Scientist: The target is an FBD domain-containing protein from Brassicaceae, and the binder is a minibinder.
Target sequence: MGLHCVSNQGVFIDRNEVKVLEIYGYRGRDRELRQVTCFLREMRFLQVMKVEIDADDDNKKLQLINHLLALPIRSSKFQIQFL
Starting binder sequence: MRVKFTTPNGYSLFIQLDDDDDESKYKIIFYLSDDKSKEIDAEDFRKMSKGERAKLYEEFRDLFDKLDENNLEFLLALLLLEQ

A model of the two together, with the target as the first chain:
């Protein structure tokens, strides 16, 4: 399973109090997507992720939006907002 | 890509990820107030000892309590572990 917490330091994820995460300048690069996926996997109390897409045209922007909306989520209370 | 974490207490941590030059390089920016910030290279932060990181967190103590300090450590670990 790729959903394990970072346990070697004795800090457990469910003590995380961050409810809102904001991302600016998202271009859909592989590293950026991996980082977003990690946030969604590890931040179990996250309620809102706000994303500003930085795309050259509307077709690319829609593609990136649809890709992010297709990511697996853990909670029905979680939402993605596009700025 | 820039990422902003906001705690329930209203504190914010901005982290800028700059993938254009080198996949391993990005900046970590800690905001102490509206106009005060501390910028740290991600590579320098990865090399910091636990004691050096604790000293850094004490500079931000006015923005975080003990619980927020654990959240900060967790969020930064997520950013560094994706590498």
């Amino acid at each position: 399973m790729g959903l394990h917490c970072v346990s070697n330091q004795g800090v457990f994820i469910d003590r995380n109090e961050v409810k809102v995460l904001e991302i600016y300048g998202y271009r859909g690069r592989d590293r950026e997507l991996r980082q977003v996926t990690c946030f969604l996997r590890e931040m179990r109390f996250l309620q809102v992720m706000k994303v500003e897409i930085d795309a050259d045209d509307d077709n690319k922007k829609l593609q990136l939006i649809n890709h992010l909306l297709a990511l697996p989520i853990r909670s029905s209370k979680f939402q993605i907002q596009f700025l | 890509m820039r990422v902003k974490f906001t705690t329930p207490n209203g504190y914010s941590l901005f982290i800028q990820l700059d993938d254009d030059d080198d996949e391993s390089k990005y900046k970590i920016i800690f905001y102490l107030s509206d106009d005060k910030s501390k910028e740290i290279d991600a590579e320098d932060f990865r090399k910091m000892s636990k004691g050096e990181r604790a000293k850094l967190y004490e500079e931000f103590r006015d923005l975080f309590d003990k619980l927020d300090e654990n959240n900060l450590e967790f969020l930064l670990a997520l950013l560094l572990l994706e590498q």
All structures and binding effects discussed here are computed estimates, not measurements, and only experiments could confirm them.

Scientist: The first candidate puts arginine in place of Lys4, in the binder's first strand. Which is predicted to bind more tightly, this or the parent sequence?

Colleague: Neither; they look equivalent in the predictions, so the parent sequence stays. Lys4 pairs backbone to backbone with the target's Glu22 and forms a salt bridge with it. Arg4 does both as well, probably because it keeps the positive charge.

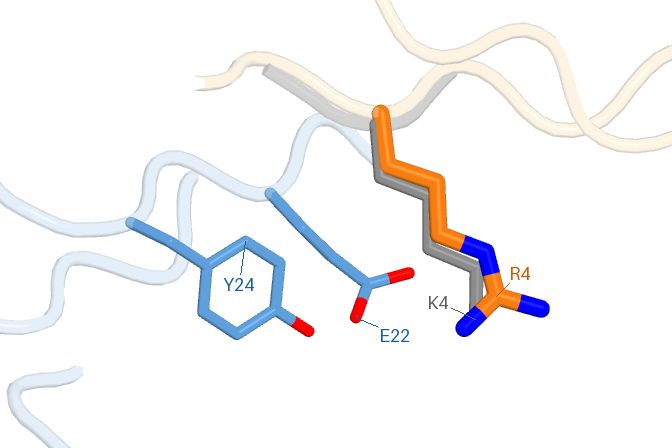
Arginine in place of the binder's Lys4 beside the target's Glu22 and Tyr24, with the old side chain gray, the new one orange and the target's residues blue. These views use one predicted model apiece and draw its polar contacts as dashes; the text goes by what most predictions agree on, which may be fewer bonds.

Scientist: Next, two substitutions together: lysine in place of Val3, in the same strand, and arginine in place of Pro8, in the loop after it. Is predicted binding preserved, improved or reduced?

Colleague: Reduced, and by a large margin; the parent sequence stays. Val3 sits against the target's Leu21 and Phe39, and Pro8 against its Glu17. With both changed, the model settles on no reliable pose. A charged lysine likely suits that greasy patch poorly, but the pair can't be separated.

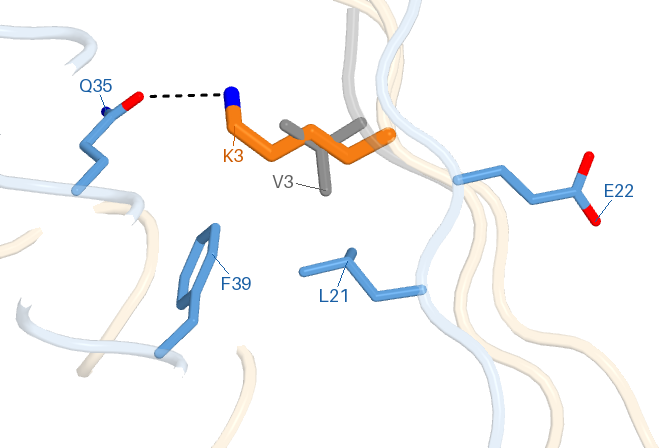
Lysine in place of the binder's Val3, near the target's Leu21, Glu22, Gln35 and Phe39.

Scientist: What is the expected outcome of arginine in place of Lys4 combined with lysine in place of Arg61, in the second helix?

Colleague: Probably unchanged binding, so nothing is carried forward. Arg4 again keeps the pairing and salt bridge with the target's Glu22. Residue 61 has no lasting contact with the target in either form, which may be why a swap of like charges there matters little.

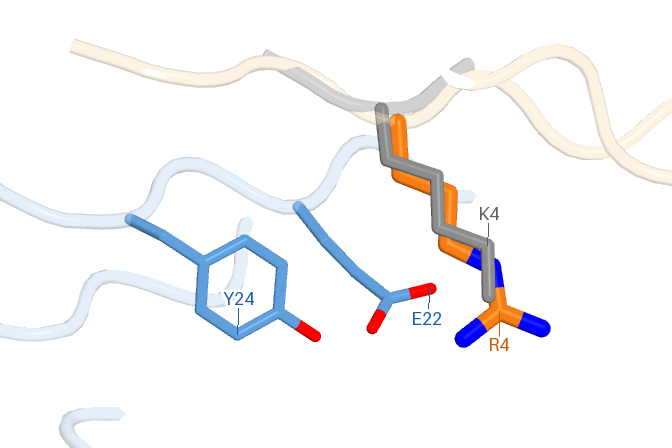
Arginine in place of the binder's Lys4, near the target's Glu22 and Tyr24.

Scientist: Thinking about leucine in place of Pro8 together with tyrosine in place of Leu75, in the third helix. Worth it?

Colleague: Not for binding; no change is predicted, and the parent sequence stays. Leu8 moves from the target's Glu17 to its Lys19, while Tyr75 rests on Val18, where Leu75 had only grazed Asn16 and Met43. The binder also shifts, and Asn71 loses its hydrogen bond to the backbone of the target's Glu17. Gains and losses may offset each other.

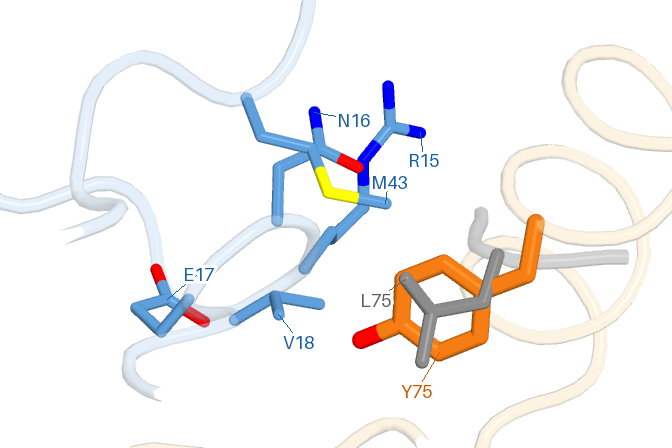
Tyrosine in place of the binder's Leu75, near the target's Arg15, Asn16, Glu17, Val18 and Met43.

Scientist: What does methionine in place of Phe5, in the first strand, do to predicted binding?

Colleague: Nothing notable; it is expected to hold steady, and the parent sequence stays. Phe5 lies against the target's Leu21, Phe39 and Met43, and Met5 touches the same three. Both side chains are large and greasy, which probably explains the tie.

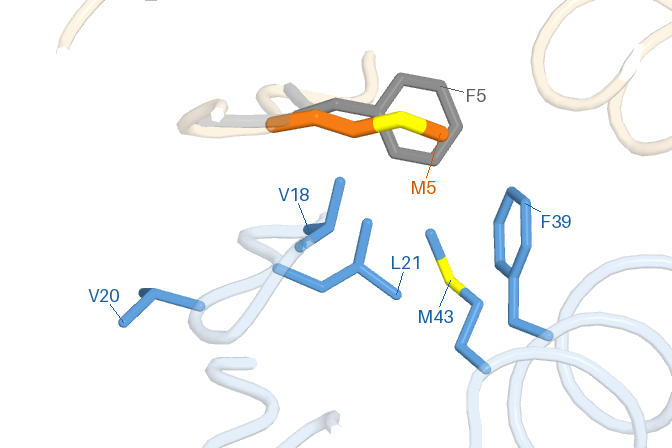
Methionine in place of the binder's Phe5, near the target's Val18, Val20, Leu21, Phe39 and Met43.

Scientist: Leucine in place of Pro8 again, now with serine in place of Asp18, in a loop. Does predicted binding survive intact?

Colleague: Yes, and it improves, so this candidate becomes the parent sequence. Leu8 now pairs through its backbone with the target's Glu17 and packs against Glu17, Lys19 and Phe45. Residue 18 has no lasting contact before or after. The pose also shifts, bringing the binder's Asp19 into a salt bridge with the target's Arg29. Greasy contact from Leu8 may help, but the same leucine brought no gain beside Tyr75, so the credit stays shared.

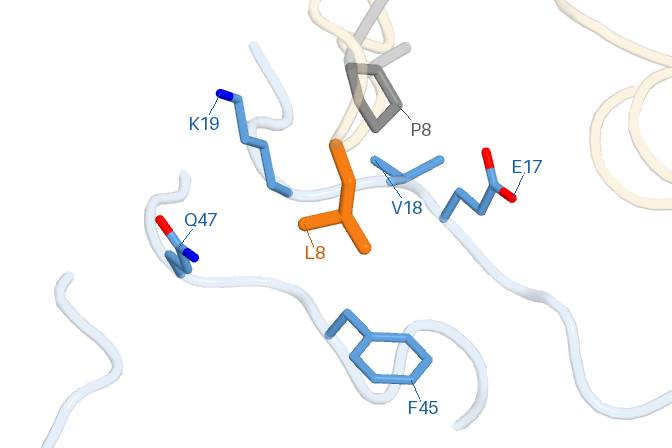
Leucine in place of the binder's Pro8, near the target's Glu17, Val18, Lys19, Phe45 and Gln47.

Scientist: On that new parent, glutamate replaces Arg2, in the first strand, and histidine replaces Leu79, in the third helix. Which is predicted to bind more tightly?

Colleague: The parent sequence, by a wide margin, so it stays. Arg2 pairs with the backbone of the target's Tyr24 and packs on its side chain; Leu79 makes a backbone hydrogen bond to Gln35. The candidate yields no dependable pose, so its contacts can't show which substitution does the damage. Reversing the charge at position 2 is one plausible contributor.

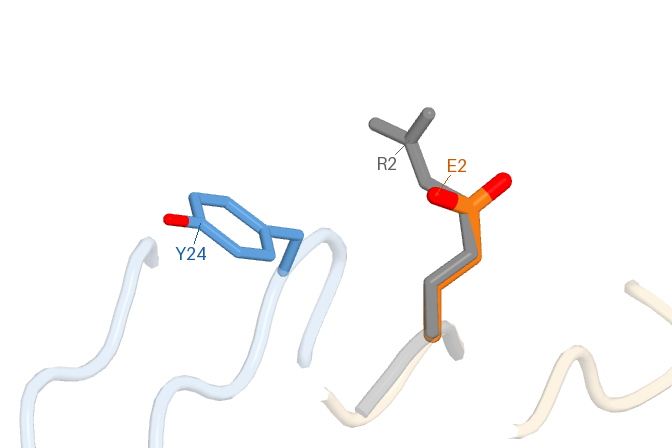
Glutamate in place of the binder's Arg2, near the target's Tyr24.

Scientist: Now glutamate in place of Phe5, with asparagine in place of Asp19, in a loop. Is predicted binding preserved, improved or reduced?

Colleague: Reduced, again heavily; the parent sequence stays. Phe5 sits among the target's Val18, Leu21, Phe39 and Met43, and Asp19 forms salt bridges with Arg27 and Arg29. The model finds no trustworthy pose for the candidate. A charge in a greasy pocket and a lost charge facing arginines are both likely liabilities, though their shares are unknown.

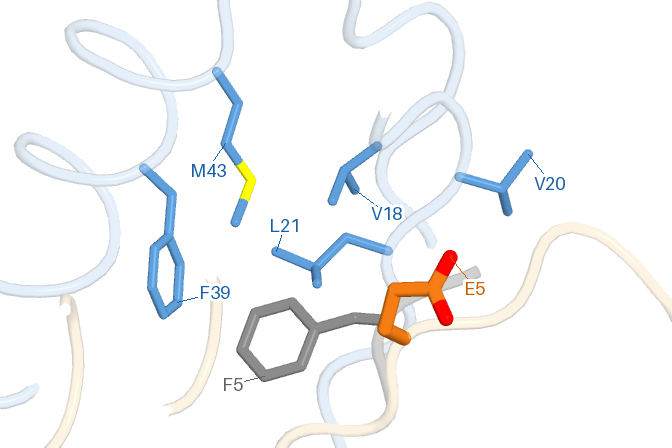
Glutamate in place of the binder's Phe5, near the target's Val18, Val20, Leu21, Phe39 and Met43.

Scientist: What is the expected outcome of aspartate in place of Asn9, in the loop after the first strand?

Colleague: Probably unchanged binding, and the parent sequence stays. Neither Asn9 nor Asp9 holds a lasting contact with the target here, so the added negative charge probably has little to act on.

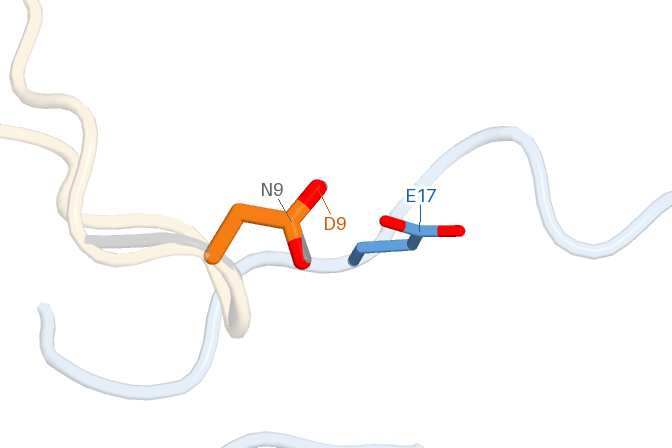
Aspartate in place of the binder's Asn9, near the target's Glu17.

Scientist: Tryptophan in place of Asp19, plus histidine in place of Leu78, in the third helix. Worth it?

Colleague: Probably not; binding is predicted to fall sharply, and the parent sequence stays. Trp19 loses the salt bridges to the target's Arg27 and Arg29 and finds no lasting contact instead. His78 still touches Phe39 and gains Cys38, but gives up Glu42. Elsewhere, the binder's Glu23 loses its salt bridge with Arg31. Losing negative charge opposite arginines probably hurts, though the histidine may share the blame.

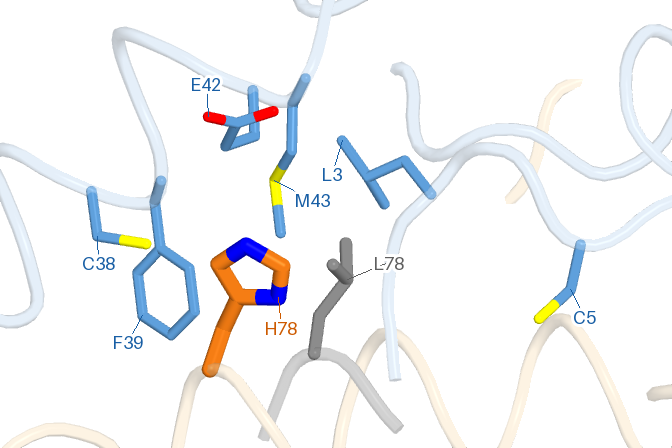
Histidine in place of the binder's Leu78, near the target's Leu3, Cys5, Cys38, Phe39, Glu42 and Met43.

Scientist: What does lysine in place of Arg2, with phenylalanine in place of Lys50 in the second helix, do to predicted binding?

Colleague: Nothing notable; it should hold steady, and the parent sequence stays. Lys2 keeps the backbone pairing with the target's Tyr24 but loses the packing on it. Residue 50 has no lasting contact either way. The retained pairing and positive charge may be enough at position 2.

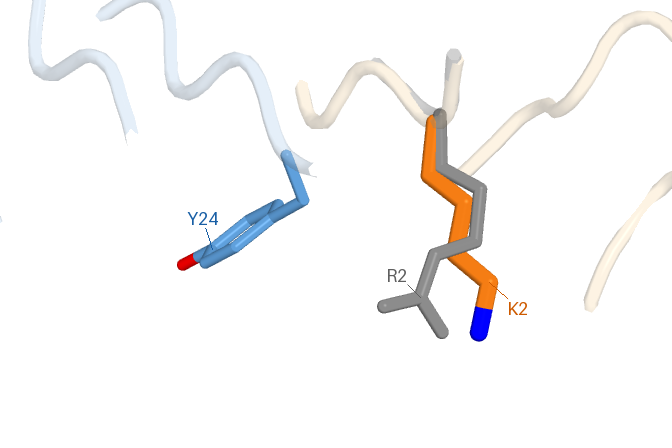
Lysine in place of the binder's Arg2, near the target's Tyr24.

Scientist: At the tail end of the binder, aspartate replaces Glu82 and arginine replaces Gln83. Does predicted binding survive intact?

Colleague: Yes, intact, with no gain, so the parent sequence stays. Residue 82 has no lasting contact in either form. Gln83 rests on the target's Ser7, and Arg83 lets go of it. That contact probably contributes little.

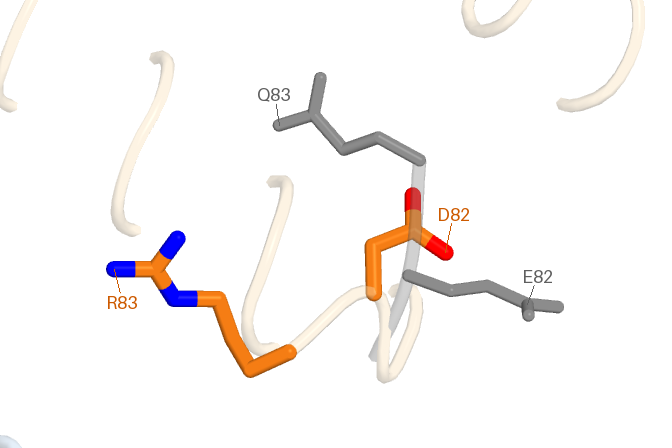
Arginine in place of the binder's Gln83 and aspartate in place of Glu82, with the old binder laid onto the new pose and no target residue close enough to be drawn.

Scientist: Isoleucine in place of Thr6, in the first strand. Which is predicted to bind more tightly?

Colleague: The isoleucine candidate, and it becomes the parent sequence. Thr6 pairs through its backbone with the target's Lys19 and Val20. Ile6 keeps that pairing and adds side-chain packing on Val20 and Glu22. The pose shifts too, but this is a lone substitution, so the predicted gain belongs to it. The larger, greasier side chain is the likely reason.

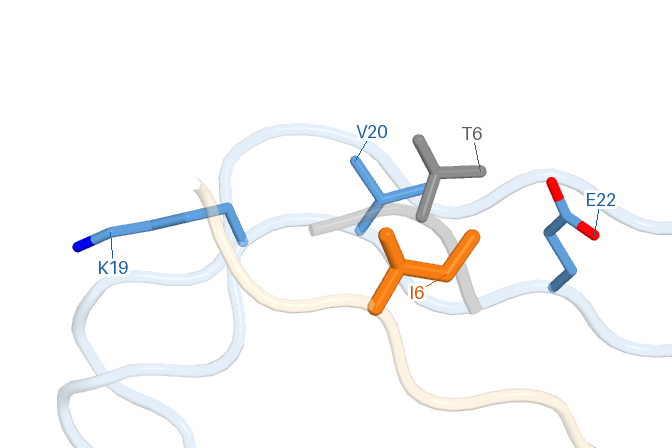
Isoleucine in place of the binder's Thr6, near the target's Lys19, Val20 and Glu22.

Scientist: With Ile6 in the parent, histidine replaces Lys4 and valine replaces Leu80, in the third helix. Is predicted binding preserved, improved or reduced?

Colleague: Reduced, clearly though not drastically, so the parent sequence stays. His4 keeps the backbone pairing with the target's Glu22 and hydrogen-bonds to it, but loses lysine's packing. Leu80 only brushed Arg31, and Val80 has no lasting contact. Histidine's weaker positive charge may suit Glu22 less well, but the pose moves and the two changes aren't separated.

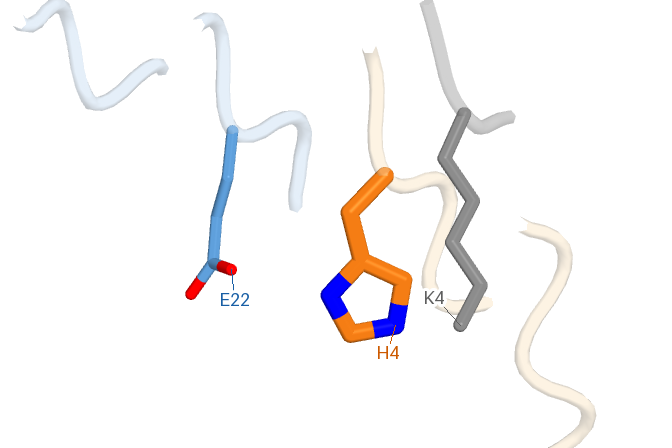
Histidine in place of the binder's Lys4, near the target's Glu22.

Scientist: What is the expected outcome of leucine in place of Val3, together with leucine in place of Asn71, in the third helix?

Colleague: Probably improved binding, and this pair is carried into the parent sequence. Val3 packs on the target's Leu21 and Phe39; Leu3 packs on Ile23 and Phe39. Asn71 packs on Ile13 and Asp14, whereas Leu71 makes only slight contact with Asn16 and Val18. The pose shifts, and the binder's Met1 reaches Tyr26. Leucine's extra greasy bulk at position 3 may help, but neither substitution can claim the gain alone.

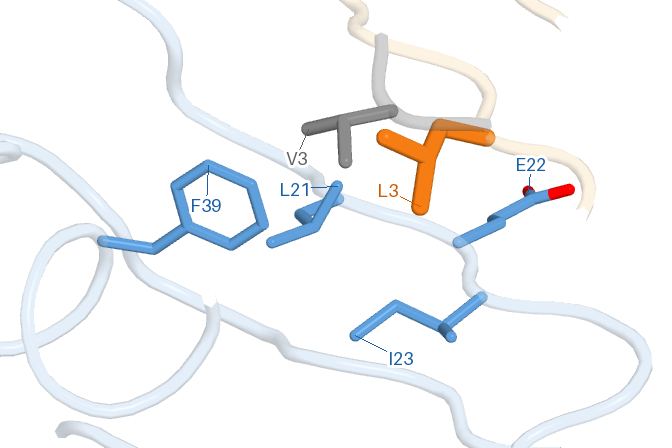
Leucine in place of the binder's Val3, near the target's Leu21, Glu22, Ile23 and Phe39.

Scientist: Glutamate in place of the binder's Tyr26, in a loop. Worth it?

Colleague: Not for binding; no change is expected, and the parent sequence stays. Tyr26 packs on the target's Arg31 and hydrogen-bonds to Gln35. Glu26 stays on Arg31 and forms a salt bridge with it, losing the Gln35 bond. One polar contact probably makes up for the other.

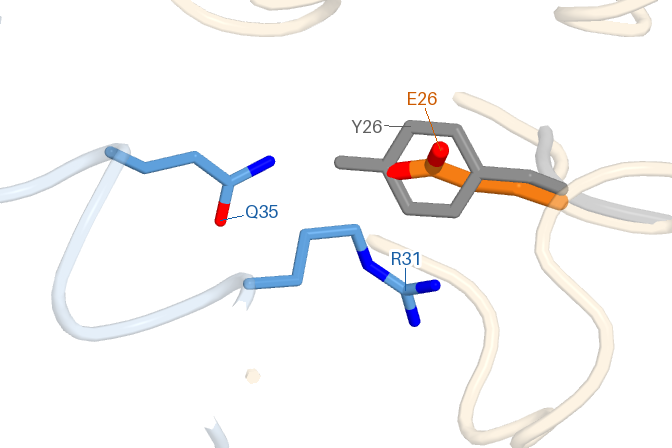
Glutamate in place of the binder's Tyr26, near the target's Arg31 and Gln35.

Scientist: So which sequence stands as the overall best?

Colleague: The one with Leu3, Ile6, Leu8, Ser18 and Leu71, predicted to bind far better than the starting design.
Final binder sequence: MRLKFITLNGYSLFIQLSDDDDESKYKIIFYLSDDKSKEIDAEDFRKMSKGERAKLYEEFRDLFDKLDENLLEFLLALLLLEQ

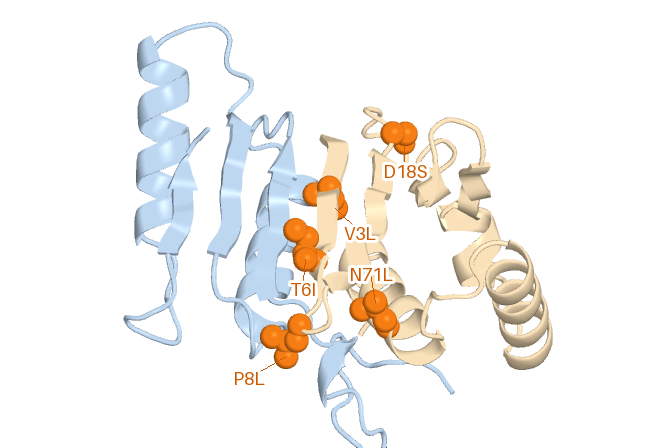
The whole final complex, with the target pale blue, the binder pale orange and the side chains that differ from the start shown as orange spheres.

Scientist: What does this target want from a binder, then?

Colleague: The predictions favor a first strand that pairs with the target's strand from Lys19 to Tyr24 and carries greasy side chains at positions 3, 5 and 6. Isoleucine at 6 has the clearest support, since it was changed alone. Position 5 accepts phenylalanine or methionine. Leucine at 3 and at 8 appears in improved candidates, but always with a partner. Charged residues at 3, 5 and 8 appear only in candidates predicted to do far worse, also with partners.

Positions 2 and 4 favor a long, positively charged side chain: lysine and arginine look interchangeable at both, with Glu22 facing position 4. Glutamate at 2 and histidine at 4 are best avoided, with the same caution about partners.

In the loops, keep aspartate at 19, facing Arg27 and Arg29; both candidates that replace it are predicted to fall far behind, though each carries a second change. Position 26 takes tyrosine or glutamate against Arg31. On the third helix, keep leucine at 78 and 79, near Phe39, since histidine at either features in a heavy predicted loss. Positions without lasting contact, such as 50 and 61, offer little predicted leverage.